User: The target is the peptidase C39 domain of HlyB, the alpha-hemolysin translocation ATP-binding protein of Escherichia coli O157:H7.

Target: MMSKCSSHNSLYALILLAQYHNITVNAETIRHQYNTHTQDFGVTEWLLAAKSIGLKAKYVEKHFSRLSIISLPALIWRDDGKHYILSRITKDSSRYLVYDPEQHQSLTFSRDEFEKLYQGKVILV

Starting nanobody: EVQLVESGGGLVQAGGSLRLFCAASGFDFELFNMAWLRQAPGKRREWVAYISSGGRTRYADSVRDRFTISRDNAKNTVSLQMNSLKPEDTAIYFCAATNRFIGPLLISESSFDHWGQGTQVTVSS

Predicted starting complex, target first:
């Protein structure tokens, strides 16, 4: 049984953020390197993977009230352990635009909705 | 319903100036990336100017230093100031929008999900 979508939410997020920063990534090589890794990355694994392709990345913990001041786009963890790429927050902080790398889809959350899923873990890139 | 309505097109002499406007409704404008694209007779549609939701701008080489894109999030408008117009600028100009996660160096016609109907700009020699 072959997965043809982003079976590694973490890996696809890494590729997208690398491309955003104009870092050339061979997607097949990266998929092959991690082909036996069946779970999404934790912080350490993601940072090591970013380092391996030359993407500068830094883990921070940010209280929800401080998210409006961070550099975007950034990687965040959902309440279920998967990732979103947080791409924009409105000026009044009432709406949060994320990209779901697994579903290939942009989503907008209200402040209350986003606060419930947000776990305080951020990777700045 | 998403709507993008262009205005400001017309006939202008070479060397002249024209300002296009795009009024947007039916989506959360502050979170969207906006662009102007153009299609000359017998040519493929090409992007000419881009402005991200955060205000970063990019221009096609053919219009750099002559065109300026800007946005007004309070009025849900994007505009294109076109100076030093040339007959080669003659085209139908389209306003386009997306909230997809894309890098600013990866802009293409396929990047955009919503389109206006276009406004004609004709530059006489």

How does this binder sit?

Model: Numbering each chain sequentially, its CDR3 places F101 against target L16, Y20, P73, I85 and Y99. Binder N99 meets target L97 and S106, while P104 and L105 rest on target Y20 and N22. In CDR1, D28 and E30 form salt bridges with target R95, and L31 lies against target T90 and L97. In CDR2, S53 touches target R88. All structures and binding changes here are computed, not measured.

User: What happens to binding with S53->A/G54->D/I102->L?

Model: Predicted binding is roughly unchanged, so the starting design remains the parent. A53 still meets target R88, D54 adds a hydrogen bond to target Y20, and L102 only grazes that ring, as isoleucine does. Binder P104 and L105 lose their packing.

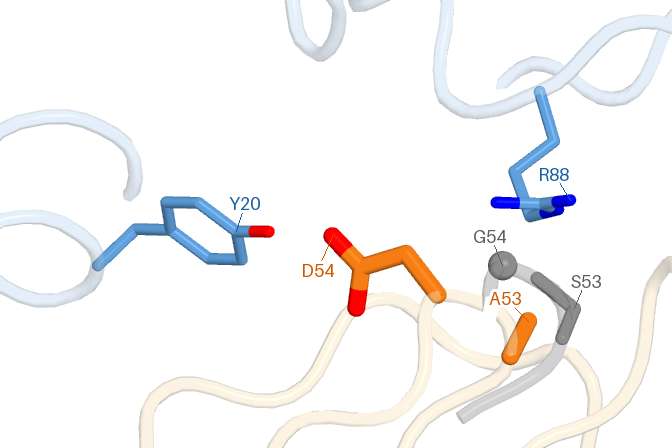
S53->A/G54->D near target Y20 and R88, with old side chains gray, new ones orange and target residues blue. Here and below, any dashes link polar atoms that lie close in one sampled model; the discussion ignores those that don't recur across predictions.

User: Evaluate the effect of D28->Y/N99->Y on affinity.

Model: Predicted affinity falls sharply, and no reliable pose emerges. Losing the salt bridge to target R95 or crowding target L97 could be responsible.

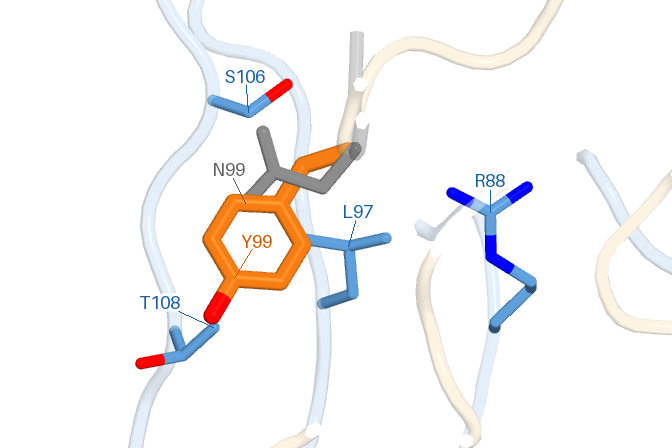
N99->Y beside target R88, L97, S106 and T108.

User: Does the nanobody bind better with R100->H/I102->L?

Model: Yes, it is predicted to, and this becomes the parent. The old side chains only skim the target, whereas H100 packs against target Y99 and L102 against target L16, Q19 and Y20. This ring and nonpolar packing apparently outweighs contacts lost at binder N99, P104 and L105, though neither substitution is tested alone.

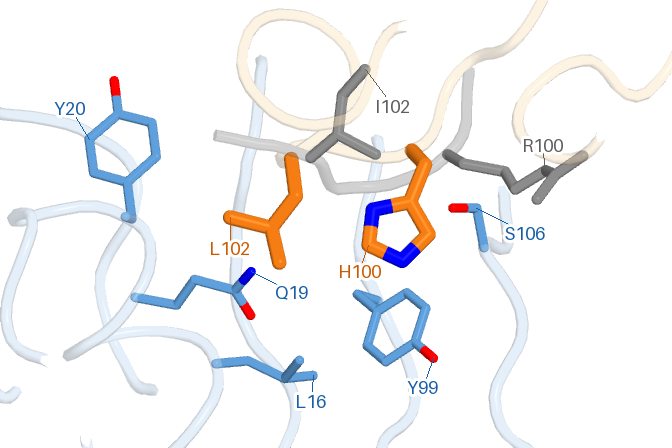
R100->H/I102->L with target L16, Q19, Y20, Y99 and S106.

User: Does G54->D/L102->V tighten or loosen the modelled complex?

Model: It loosens it. D54 settles against target R88, but V102 only brushes target Y20, and binder H100 leaves target Y99. Valine may be too short to cover the helix as leucine does.

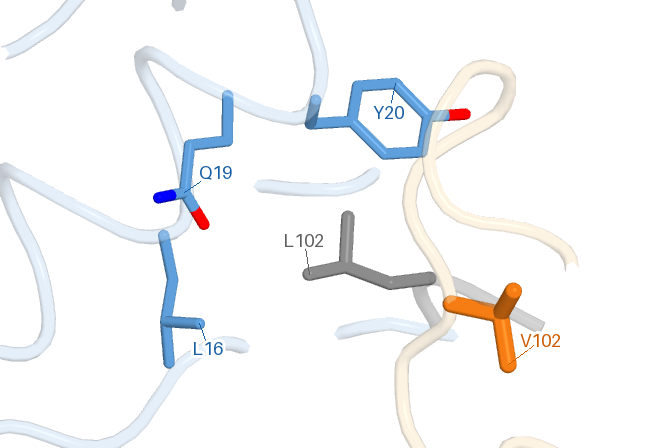
L102->V beside target L16, Q19 and Y20.

User: Quick check on S53->A/E109->D: gain, loss, or wash?

Model: A predicted gain, giving a new parent. A53 stays against target R88 without serine's hydrogen bond, binder position 109 makes no lasting contact either way, and L102 slips off target L16. These contacts don't explain the improvement.

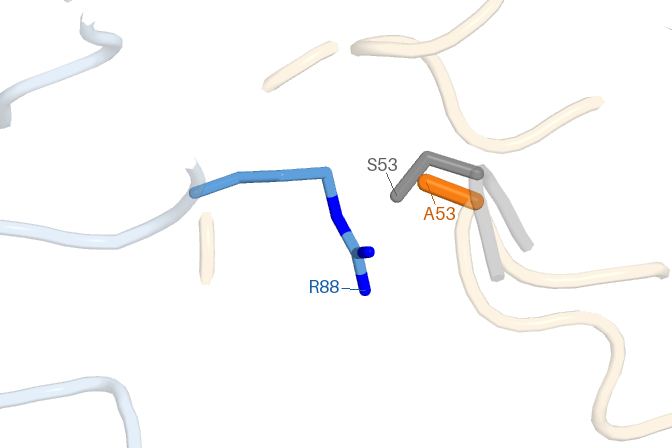
S53->A beside target R88.

User: Judge A53->W/N99->W/F101->L: does binding drop?

Model: Yes, predicted binding drops steeply, with no dependable pose. Leucine may underfill the hydrophobic patch that binder F101 occupies, and the tryptophans may crowd target R88 and L97.

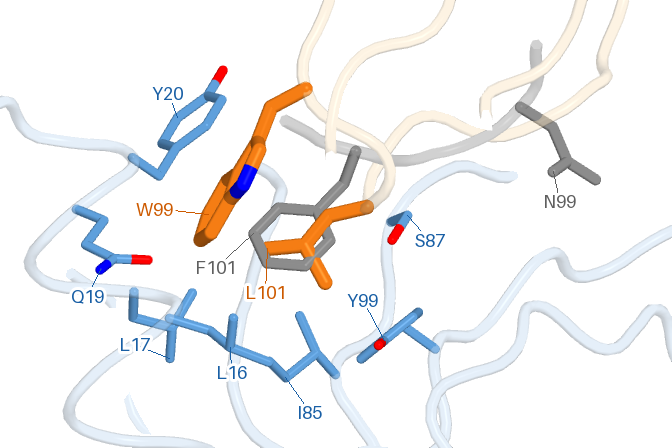
N99->W/F101->L with target L16, L17, Q19, Y20, I85, S87 and Y99.

User: What happens if we go with E30->Y/A53->W?

Model: Binding is expected to get much weaker. Y30 gives up glutamate's packing against target T90 and its hydrogen bond to the target K91 backbone. W53 still meets target R88, but binder L31 and N99 lose packing.

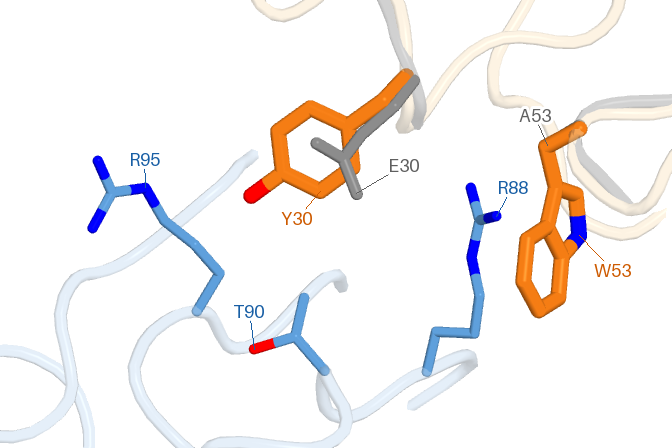
E30->Y/A53->W near target R88, T90 and R95, with the parent overlaid on the new pose.

User: How does M34->F/G54->D/G103->V affect affinity?

Model: Predicted affinity increases slightly, and this becomes the parent. Binder positions 34 and 103 have no stable contact before or after, and 54 still only grazes target R88. L102 regains target L16, so the benefit may be indirect.

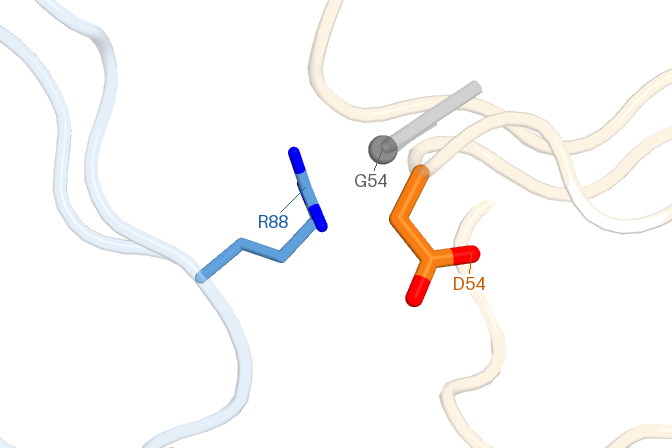
G54->D beside target R88.

User: Is binding better with D54->W/L102->Y?

Model: No, it is predicted to be far worse, and the binder cannot be placed reliably. Tyrosine may be too bulky for leucine's place on the target helix, though the tryptophan could also be responsible.

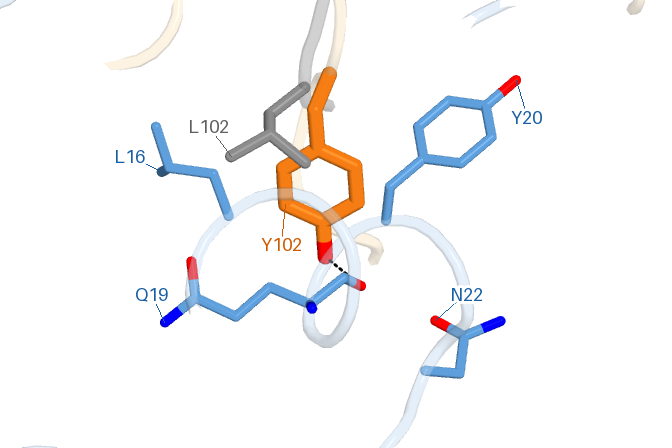
L102->Y with target L16, Q19, Y20 and N22.

User: In the model, does E30->I/L102->F tighten or loosen the complex?

Model: It loosens the modelled complex greatly, leaving no trustworthy pose. Isoleucine's side chain cannot hydrogen-bond to the target K91 backbone, and phenylalanine may fit the helix poorly.

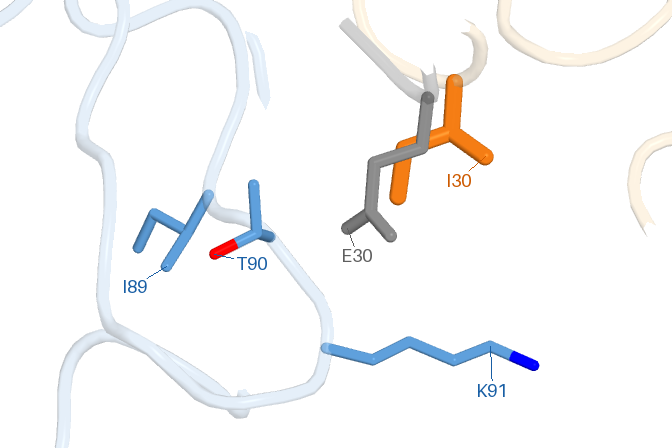
E30->I beside target I89, T90 and K91.

User: A53->S/H100->N/S111->N: gain, loss, or wash?

Model: A large predicted loss. S53 hydrogen-bonds to target R88, N100 keeps the contact with target Y99, and binder position 111 stays unengaged. However, F101 loses target L16, L102 loses target Q19, and binder R56 nears the similarly charged target R88. Together these may outweigh a new salt bridge from binder D54 to that arginine.

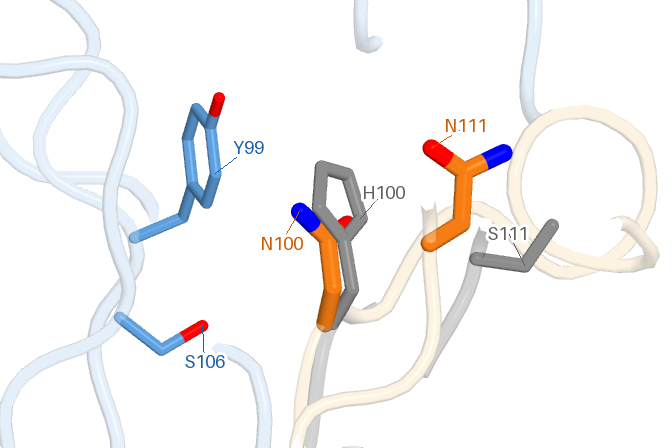
H100->N/S111->N with target Y99 and S106.

User: Does binding drop with H100->N/L105->E/D109->E?

Model: Yes, in the prediction it drops. N100 trades packing against target Y99 for hydrogen bonds to target S106, E105 merely brushes target N22, and binder position 109 remains unengaged. Binder D28 and F101 also shed some packing, which the polar contacts seemingly fail to repay.

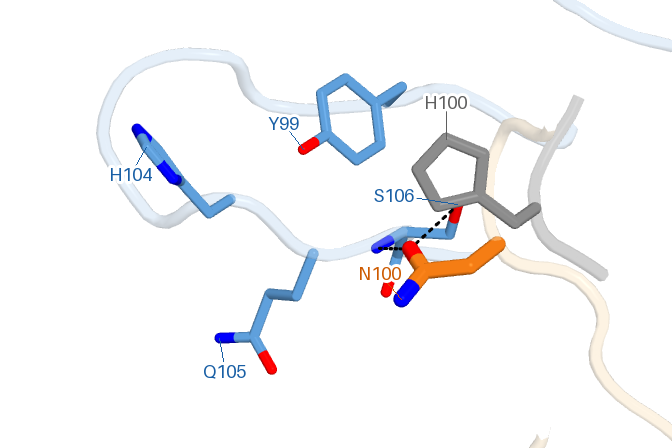
H100->N near target Y99, H104, Q105 and S106.

User: What happens to binding with A53->S/H100->R?

Model: Predicted binding gets much weaker. S53 adds a backbone hydrogen bond with target R88, but R100 leaves target Y99 and only skims target S106, while L102 loses target L16. This supports keeping the alanine and histidine, without separating their contributions.

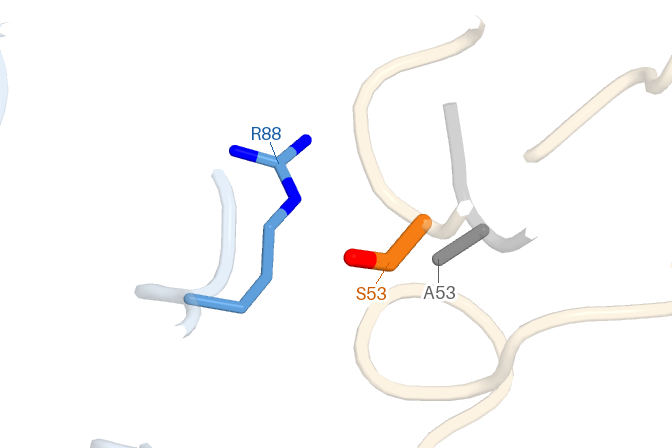
A53->S beside target R88.

User: Evaluate R56->Y/F101->I for affinity.

Model: Computed affinity decreases greatly. Y56 loses arginine's faint contact with target Y20, and I101 retains only target Y20 and I85 from phenylalanine's broad footprint. Binder H100 and L102 lose packing too, suggesting the ring anchors the loop.

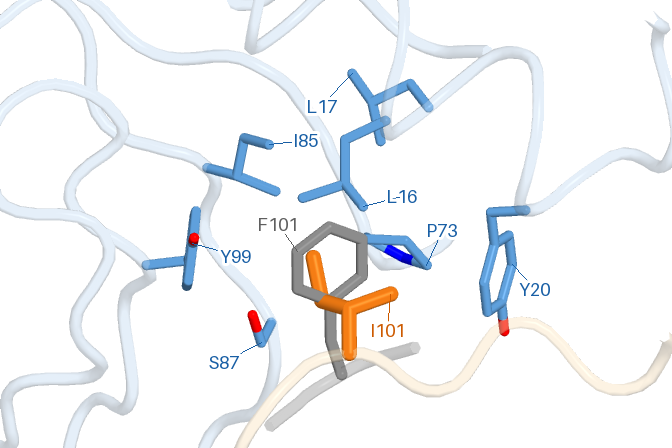
F101->I among target L16, L17, Y20, P73, I85, S87 and Y99.

User: Does the design with E30->Y/N99->M/L102->N bind better?

Model: No, it is predicted to bind worse, and the pose shifts. Y30 keeps a hydrogen bond to the target K91 backbone and M99 stays on target L97, but polar N102 hardly reaches target Y20. Binder D28 and L31 lose packing as CDR2 gains contacts, so the cause is hard to isolate.

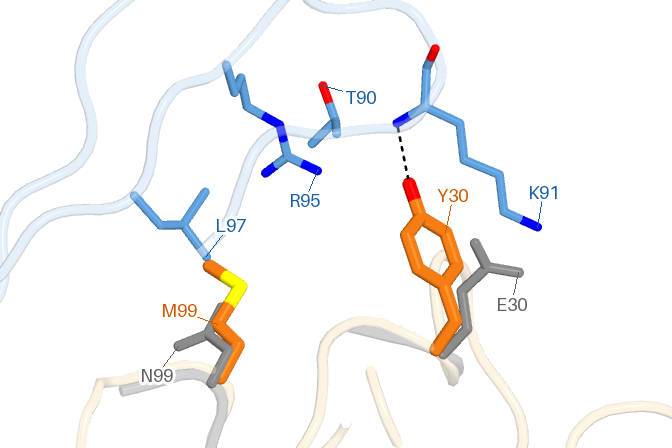
E30->Y/N99->M near target T90, K91, R95 and L97, with the parent overlaid on the new pose.

User: Does L102->I/V103->P tighten or loosen the complex?

Model: The modelled complex loosens greatly. P103 gains a contact with target Q19, but I102 disengages, H100 leaves target Y99 and F101 loses target I85. Isoleucine's branching near the backbone or proline's rigidity may distort the loop.

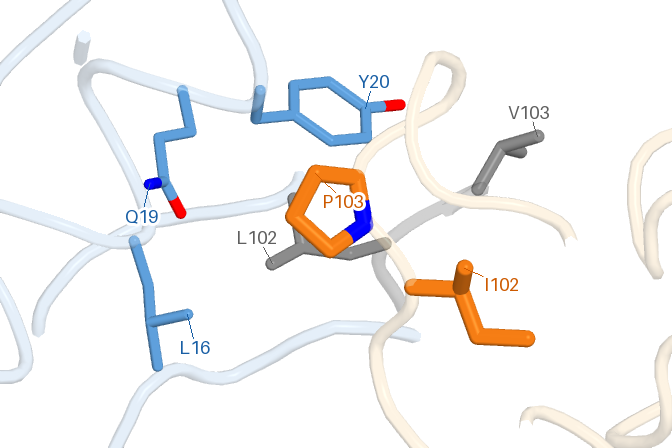
L102->I/V103->P beside target L16, Q19 and Y20.

User: Gain, loss, or wash for E30->L/H100->M/L102->I?

Model: A large predicted loss, with no credible pose to inspect. The substitutions replace the parent's partners for target K91, Y99 and the helix together, plausibly weakening several footholds at once.

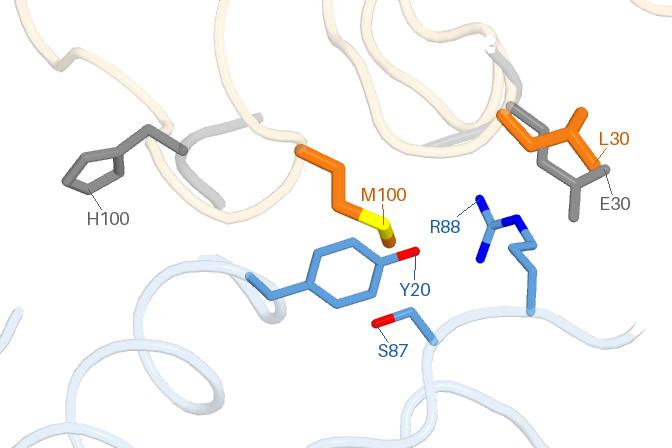
E30->L/H100->M with target Y20, S87 and R88, and the parent overlaid on the new pose.

User: Which design is best overall?

Model: The one carrying M34->F/S53->A/G54->D/R100->H/I102->L/G103->V/E109->D. It is predicted to bind far better than the start, with moderate confidence in its interface.

Sequence: EVQLVESGGGLVQAGGSLRLFCAASGFDFELFNFAWLRQAPGKRREWVAYISADGRTRYADSVRDRFTISRDNAKNTVSLQMNSLKPEDTAIYFCAATNHFLVPLLISDSSFDHWGQGTQVTVSS

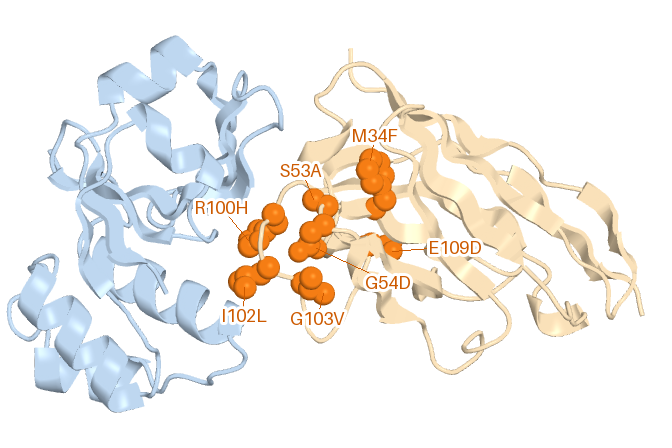
The final complex, with the target pale blue, the binder pale orange and substituted side chains as orange spheres.

User: What does this target want from a binder?

Model: The predictions favor a closely fitted CDR3: aromatic F101 in the hydrophobic patch around target Y20, P73 and I85, L102 along target L16, Q19 and Y20, and H100 against target Y99. Compact, polar N99 links target L97 and S106.

In CDR1, they favor acidic D28 opposite target R95, E30 hydrogen-bonding to the target K91 backbone, and nonpolar L31 against target R88, T90 and L97. In CDR2, small A53 suits target R88.

Designs fare worse when they replace binder E30, F101 or L102, put large rings at binder positions 53, 54 or 99, or gain polar contacts at the expense of CDR3 packing. Because the substitutions come in groups, each single-position preference remains an inference.